# Side-chain replacements in a minibinder against a bacterial DUF4222 protein

The target is a bacterial DUF4222 domain-containing protein. Its modelled binding site spans several strands and their neighbouring loops, mixing polar, charged and aromatic side chains.

Target sequence: MQKGFNSDITVRGQKYHVQTEDWGMQNPFLVSRIFCNGAVMKTIKIPHEQVLKSGSTHKEDAIRHALHRQHSTIIDTLMAGGMP

Starting 94-residue minibinder: SDWLRMPALGLERRDRERFRESLKTLVADTPPDLPIYRAYREVLELVEAAEGLSPEAYVERLRELAERAGYRLEVERDDSGRPVRVRIFVPLNQ

Folding the sequences together gives this model.
């Protein structure tokens, strides 16, 4: 289970809270939740399998990189006025 | 330190109702073996029990939960000292 990310951003007067978590090997998903005004607006759930290459020997590093990339992509999309 | 920041919660009835519904979704969709599940569960039980309370009493109930569960609570107040928003911080390390 890799360490997750939490960010608060404000876009055009709307306050978003984004959390991205690695649920670990027993729940092999990278899961982001986007909150707006206290309500969960969207959940993005990506299987570990989707971010790991076949035969990879550095799975923990790959998961950590993917977790950061997923979180950053969501933040960038929200800042651009979209919804990931 | 390693804390999960829950979203900032408005204290008007509709804000609290929306938050309660989101907590139900989070509890239903979060595996019970994850540490954050317990926090969602405990907060949901509190907000359901505190539904009819004033903002001040609601915040006091949250403070009591935070003290006993080891959460942190931040309360935003207006110029008159009345609470307007609250945020719960949940420790991620076991």
């Amino acid at each position: 289970m890799q360490k997750g990310f939490n960010s608060d951003i404000t876009v055009r007067g709307q306050k978003y809270h984004v959390q991205t978590e690695d649920w670990g090997m027993q729940n092999p998903f990278l899961v982001s939740r986007i909150f707006c005004n206290g309500a969960v607006m969207k959940t993005i759930k990506i299987p570990h399998e989707q971010v790991l290459k076949s035969g990879s020997t550095h799975k923990e590093d790959a998961i950590r990189h993917a977790l950061h990339r997923q979180h950053s992509t969501i933040i960038d999309t929200l800042m651009a006025g979209g919804m990931p | 330190s390693d804390w999960l920041r829950m979203p900032a919660l408005g204290l008007e009835r509709r804000d609290r109702e929306r938050f309660r519904e989101s907590l139900k979704t989070l509890v239903a969709d979060t595996p019970p073996d994850l540490p954050i599940y317990r926090a969602y569960r405990e907060v949901l039980e509190l907000v359901e029990a505190a539904e009819g309370l004033s903002p001040e009493a609601y915040v006091e109930r949250l403070r009591e939960l935070a003290e006993r569960a080891g959460y942190r609570l931040e309360v935003e107040r207006d110029d008159s000292g009345r609470p307007v928003r609250v945020r719960i911080f949940v420790p991620l390390n076991q």

In the starting model, the binder's first strand meets target Asn6, Asp8, His17 and Gln19. Its first helix lies against target Arg33, Phe35, Ala39 and Val40, and the following loop covers target Trp23 and Asn27.

All structures and outcomes here are computed predictions, not measurements. Each variant is made from and compared with the parent, the best design so far.

## 1. P7A + D33L + Y40R

P7A + D33L + Y40R is predicted to diminish binding greatly. In the binder's loops, Ala7 gives up proline's packing against target His17 and Phe35, and Leu33 loses a hydrogen bond to target Asn27. In the second helix, Arg40 keeps the hydrogen bond to target Gln19 and forms a salt bridge with target Glu21, but brings positive charge near target Arg33. Lost packing and repulsion may both contribute, though neither is isolated.

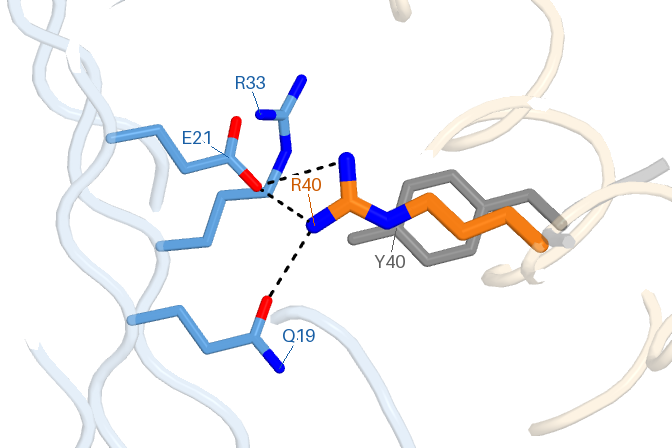
Y40R with target Gln19, Glu21 and Arg33, showing the old side chain in gray, the new one in orange and target residues in blue. Only one of the repeated predictions is pictured each time, with dashes for its possible hydrogen bonds; the text goes by what most predictions agree on, which may be fewer bonds.

## 2. D29Y

A large drop in predicted binding follows D29Y. Asp29, in the binder's first helix, only grazes target Trp23 and Arg33, whereas Tyr29 makes a backbone hydrogen bond to that arginine. The ring itself gains no packing, but the contacts do not explain so large a loss.

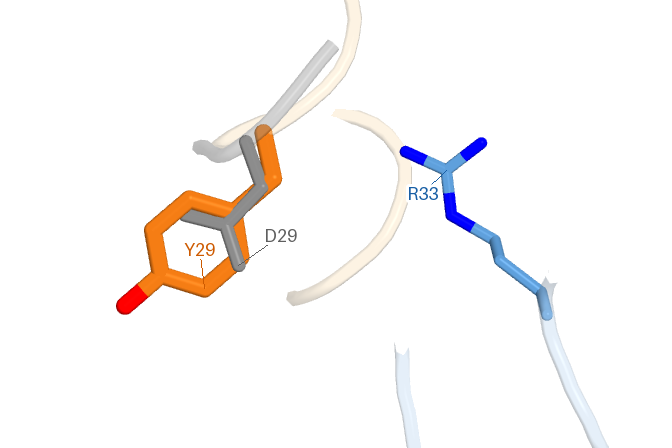
D29Y beside target Arg33.

## 3. P31Y

P31Y is predicted to diminish binding sharply. The parent's loop residue Pro31 rests against target Trp23 and Asn27; with tyrosine, the binder cannot be placed reliably. Proline is compact and restricts the backbone, so a large aromatic replacement may disturb both the shape and the fit of the loop.

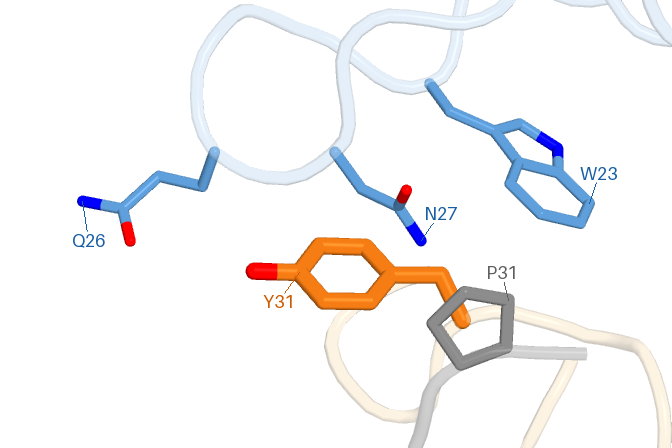
P31Y with target Trp23, Gln26 and Asn27.

## 4. R5Y + A8P + L34F

Together, R5Y + A8P + L34F are expected to diminish binding. Arg5, in the binder's first strand, forms a salt bridge with target Asp8 and a hydrogen bond to the backbone of target Asn6. Tyr5 loses both, instead lying against target Asn6 and His17, while its backbone hydrogen bond shifts from target His17 to Gln19.

In the binder's loops, Pro8 gains contact with target His17 as Pro7 loses it, and Phe34 reaches target Met1 and Glu21 as well as Trp23. The extra packing may not repay the lost charge pairing.

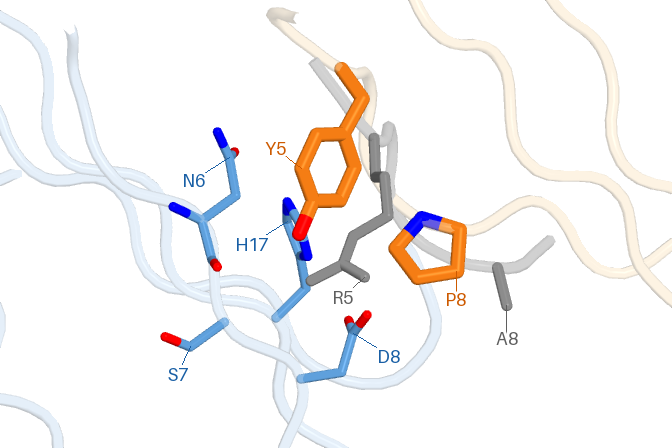
R5Y + A8P with target Asn6, Ser7, Asp8 and His17.

## 5. P31T

Predicted binding diminishes with P31T. Binder Thr31 preserves the packing against target Trp23 and Asn27 and adds a hydrogen bond to the latter, although binder Asp2 no longer packs against target Lys3. Because the local contacts survive, proline's value may lie in how it shapes the loop.

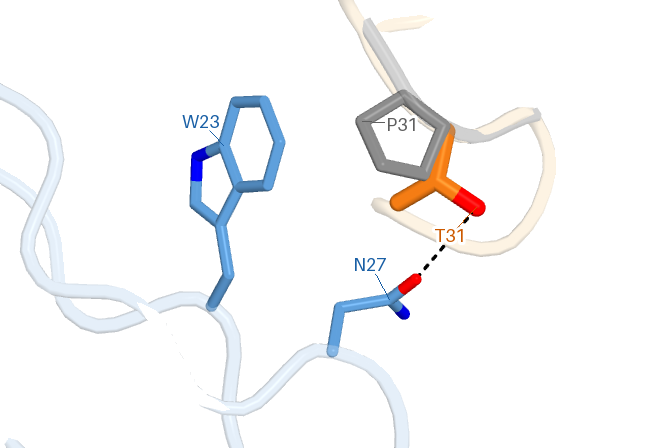
P31T beside target Trp23 and Asn27.

## 6. L4H + P31V + D33I

L4H + P31V + D33I is predicted to diminish binding. In the binder's first strand, His4 trades leucine's packing against target Gln19 for a hydrogen bond to target Glu21. Binder Val31 still meets target Trp23 and Asn27, but nonpolar Ile33 cannot keep the hydrogen bond to that asparagine. Binder Arg5 also loses its hydrogen bonds to target Asn6 and His17. The result fits a preference for proline at position 31 without isolating it.

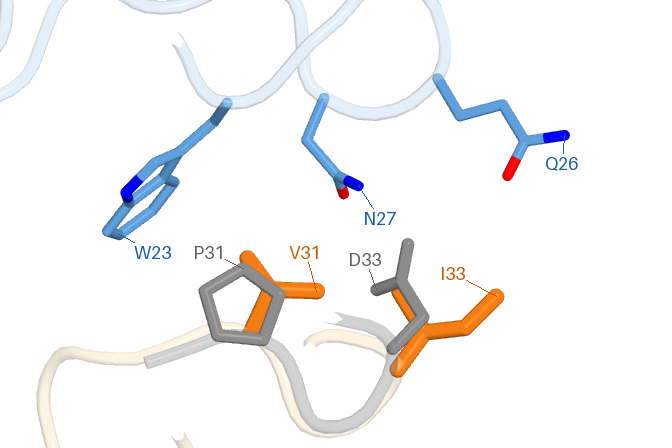
P31V + D33I with target Trp23, Gln26 and Asn27.

## 7. D2E + S22T + L92A

D2E + S22T + L92A is predicted to boost binding greatly. In the binder's first helix, Ser22 contacts target Ala39 and Val40 and hydrogen-bonds to the Val40 backbone. Thr22 instead bonds to the backbone of target Gly38 and packs against target Phe35. In the binder's loops, Glu2 stays against target Lys3 without the earlier salt bridge, and position 92 has no lasting target contact before or after.

Threonine keeps a hydroxyl while adding a methyl group, which may suit exposed backbone beside a nonpolar patch, but no single replacement can be credited. All three carry forward in the new parent.

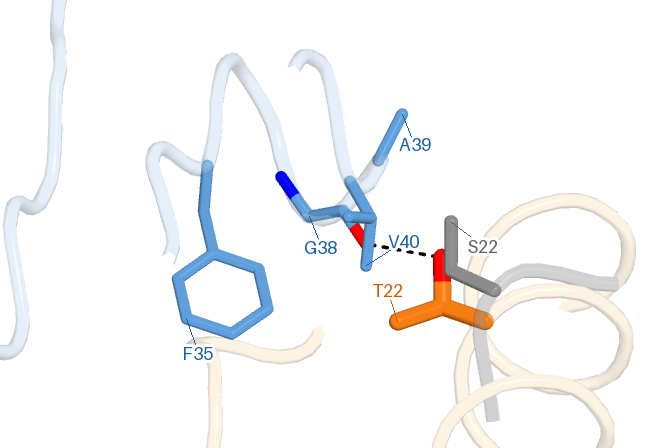
S22T with target Phe35, Gly38, Ala39 and Val40.

## 8. A8Y + D29G + D33Q

With A8Y + D29G + D33Q, predicted binding diminishes steeply. The binder's loop residue Tyr8 only brushes target Gly38, and Gln33 loses aspartate's hydrogen bond to target Asn27. Binder Gly29 gains a backbone hydrogen bond to target Arg33, as Tyr29 does in variant 2. Both variants fare badly, suggesting that Asp29 supplies something beyond direct contact, perhaps negative charge near that arginine.

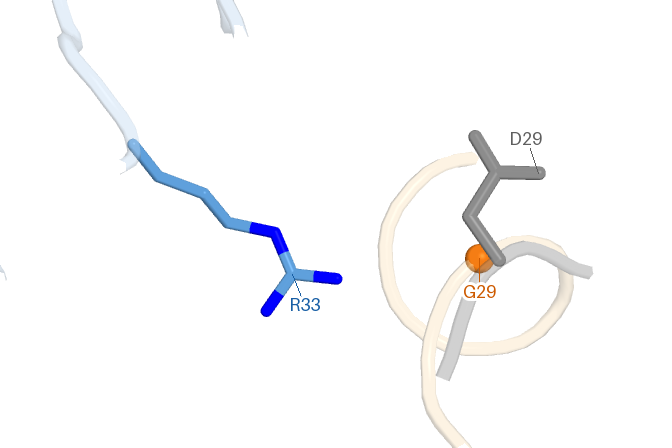
D29G beside target Arg33.

## 9. E45R

E45R is expected to boost binding. Neither glutamate nor arginine at this position in the binder's second helix makes a lasting target contact. Elsewhere, binder Glu2 gains a salt bridge with target Lys3, Arg5 regains its bond to the target Asn6 backbone, and Pro7 returns to target His17. Binder Thr22 loses contact with target Phe35, and Asp33 its bond to target Asn27. The charge reversal presumably acts indirectly, through the binder's conformation or overall charge. E45R carries forward in the new parent.

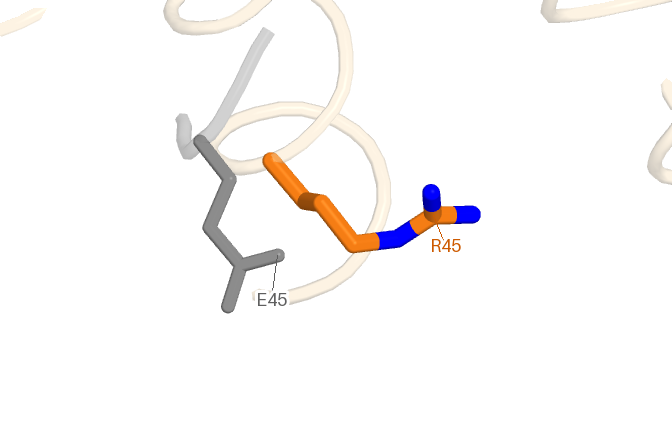
E45R, with the old binder laid onto the new pose and no target residue close enough to draw.

## 10. Y40W

Y40W diminishes modelled binding. The parent's Tyr40 packs against target Gln19 and hydrogen-bonds to target Gln19 and Arg33. Trp40 contacts target Gln19 and Phe35 but makes neither bond, so added ring surface appears to be a poor exchange at this polar patch.

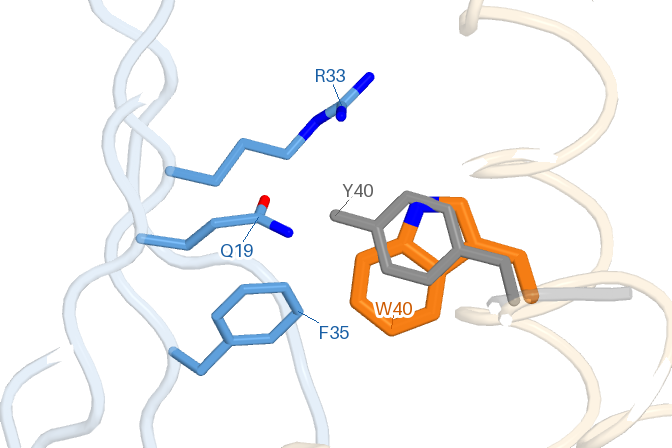
Y40W with target Gln19, Arg33 and Phe35.

## 11. T22H + Y40T + R87L

T22H + Y40T + R87L is predicted to diminish binding severely, and no dependable arrangement of the complex emerges. In the parent, Thr22 bonds to the target Gly38 backbone, Tyr40 to target Gln19 and Arg33, and third-strand Arg87 to target His17. Arg87 also forms a salt bridge with target Asp8, which leucine cannot do. Altering these separate polar anchors together may be too disruptive, but their individual shares are unknown.

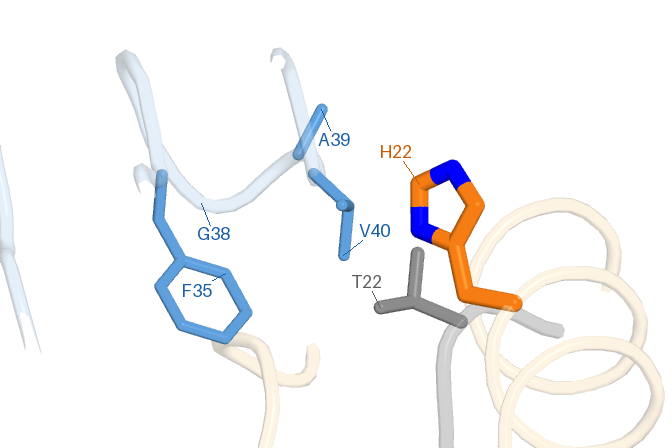
T22H with target Phe35, Gly38, Ala39 and Val40.

## 12. Y40F

Binding is predicted to diminish greatly with Y40F. Lacking tyrosine's hydroxyl, binder Phe40 loses the hydrogen bonds to target Gln19 and Arg33 and merely skims the arginine. More distant contacts also lapse, including binder Pro7 against target His17 and Arg18 against target Asn37. An aromatic ring here seems to need the hydroxyl to suit its polar neighbours.

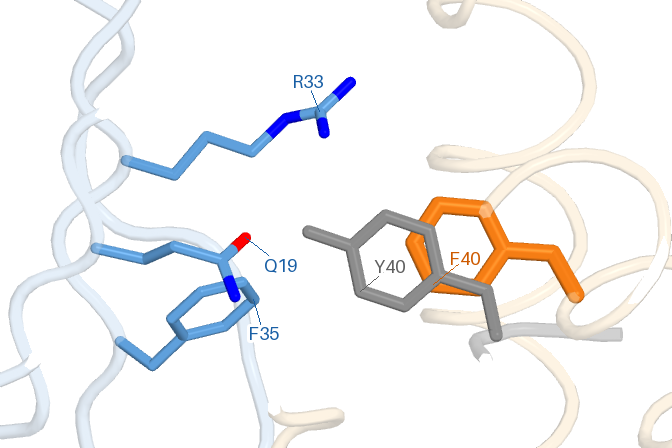
Y40F with target Gln19, Arg33 and Phe35.

## 13. M6L

M6L brings a large predicted loss of binding. The binder's loop residue Met6 lightly touches target His17 and Gln19, and Leu6 only the histidine. Nearby, binder Glu2 loses its salt bridge to target Lys3, Arg5 its bond to target Asn6, and Pro7 its packing against target His17. Branched leucine may position this segment less well than flexible methionine, although the direct contacts explain little.

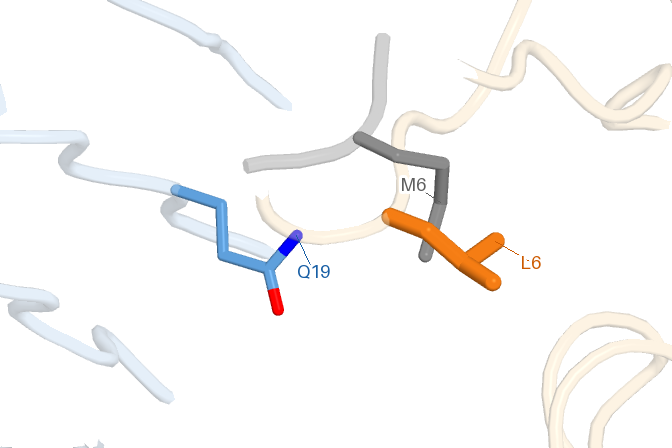
M6L beside target Gln19.

## 14. R18F + I36D + Y40M

R18F + I36D + Y40M is expected to diminish binding greatly, leaving the binder's placement uncertain. The parent's first-helix Arg18 bonds to the backbone of target Asn37, and second-helix Ile36 lies against target Glu21. Phenylalanine has no side-chain hydrogen-bond donor, aspartate could repel that glutamate, and methionine lacks the hydroxyl of binder Tyr40. Any of these could contribute.

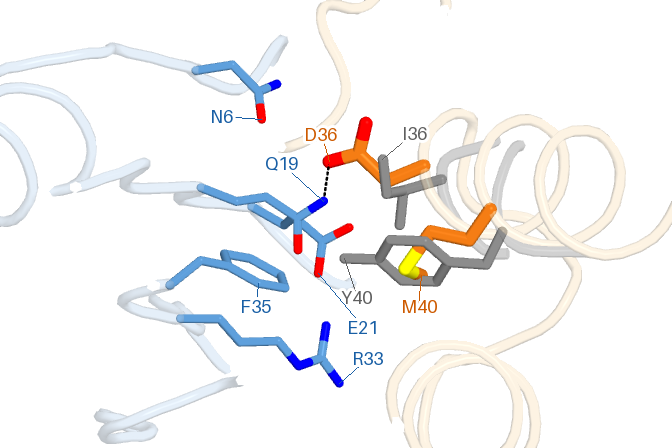
I36D + Y40M with target Asn6, Gln19, Glu21, Arg33 and Phe35.

## 15. F19Y + I36T + Y40T

F19Y + I36T + Y40T leaves predicted binding about the same. In the binder's first helix, Tyr19 meets target Gly38 as phenylalanine does. Binder Thr36 keeps the packing against target Glu21 and adds a hydrogen bond to it, while Thr40 has no lasting target contact. That bond, with new packing of binder Thr22 against target Phe35 and Leu34 against target Glu21, may offset the loss. Tyr40 is thus replaceable in this combination, but the parent is retained.

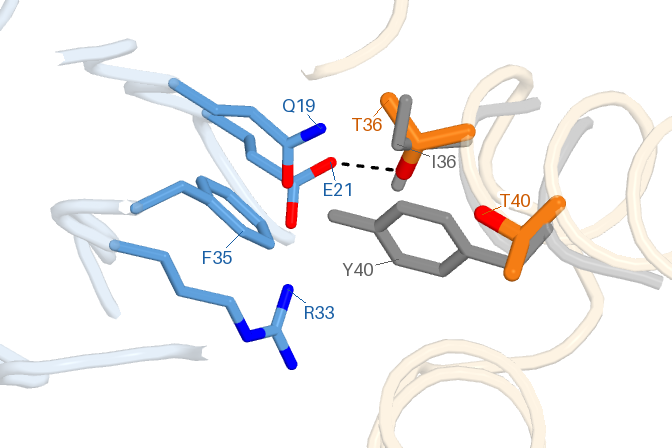
I36T + Y40T with target Gln19, Glu21, Arg33 and Phe35.

## 16. A8I + I36L + R85D

Predicted binding is essentially unchanged by A8I + I36L + R85D. In the binder's third strand, Asp85 turns a like-charge approach to target Lys15 into a salt bridge. Binder Leu36 packs against target Gln19 instead of Glu21, and Ile8 only grazes target Lys15 and Gly38. Meanwhile, binder Arg5 loses hydrogen bonds to target Asn6 and Gln19, and Pro7 leaves target His17. Gains and losses may cancel, and the parent is retained.

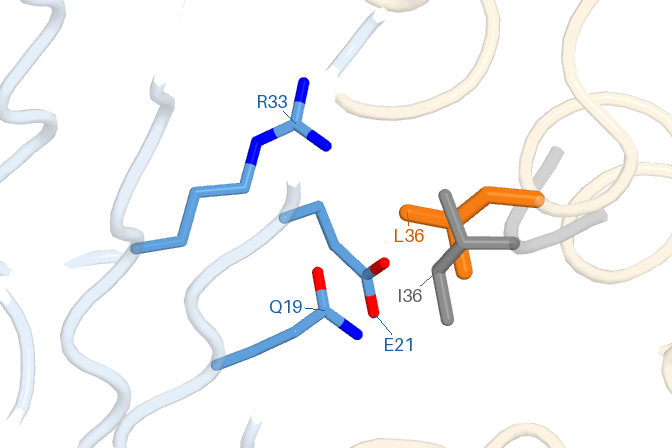
I36L with target Gln19, Glu21 and Arg33.

## Final design

The best design is variant 9, which carries D2E + S22T + E45R + L92A. It is predicted to bind far better than the starting design, and its interface is modelled with confidence.

Final sequence: SEWLRMPALGLERRDRERFRETLKTLVADTPPDLPIYRAYREVLRLVEAAEGLSPEAYVERLRELAERAGYRLEVERDDSGRPVRVRIFVPANQ

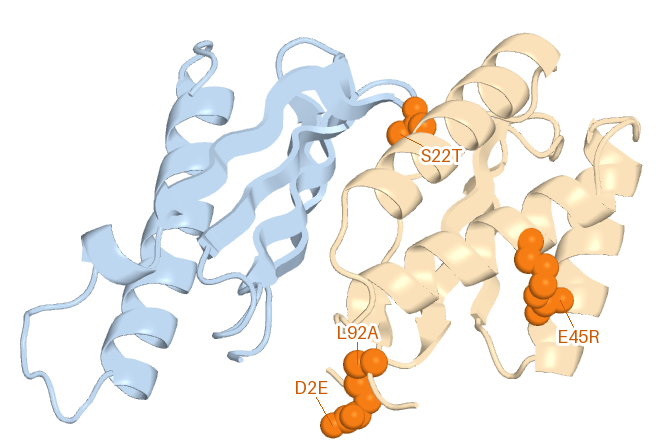
The whole final complex, with the target in pale blue, the binder in pale orange and side chains that differ from the start as orange spheres.

## What the target wants from a binder

The predictions favor an interface with binder Arg5 and Arg87 paired with target Asp8, Pro7 against target His17 and Phe35, and compact, rigid Pro31 against target Trp23 and Asn27. Binder Leu26 and Leu34 add nonpolar packing at target Phe35 and Trp23, respectively. The target backbone at Asn37 and Gly38 suits hydrogen-bond donors, here binder Arg18 and Thr22, although threonine's benefit is seen only alongside D2E + L92A.

The polar patch of target Gln19, Glu21 and Arg33 appears to favor a hydroxyl, from binder Tyr40 or, in one combination, Thr36. With little or no direct contact, binder Met6, Asp29 and Arg45 are also preferred over the alternatives tried.

The predictions disfavor phenylalanine or tryptophan at binder position 40, leucine at 6, tyrosine at 29 and the loss of Pro31, especially to a bulky ring. Like charges beside target Glu21 or Arg33 may also be worth avoiding, though that evidence comes only from combined replacements.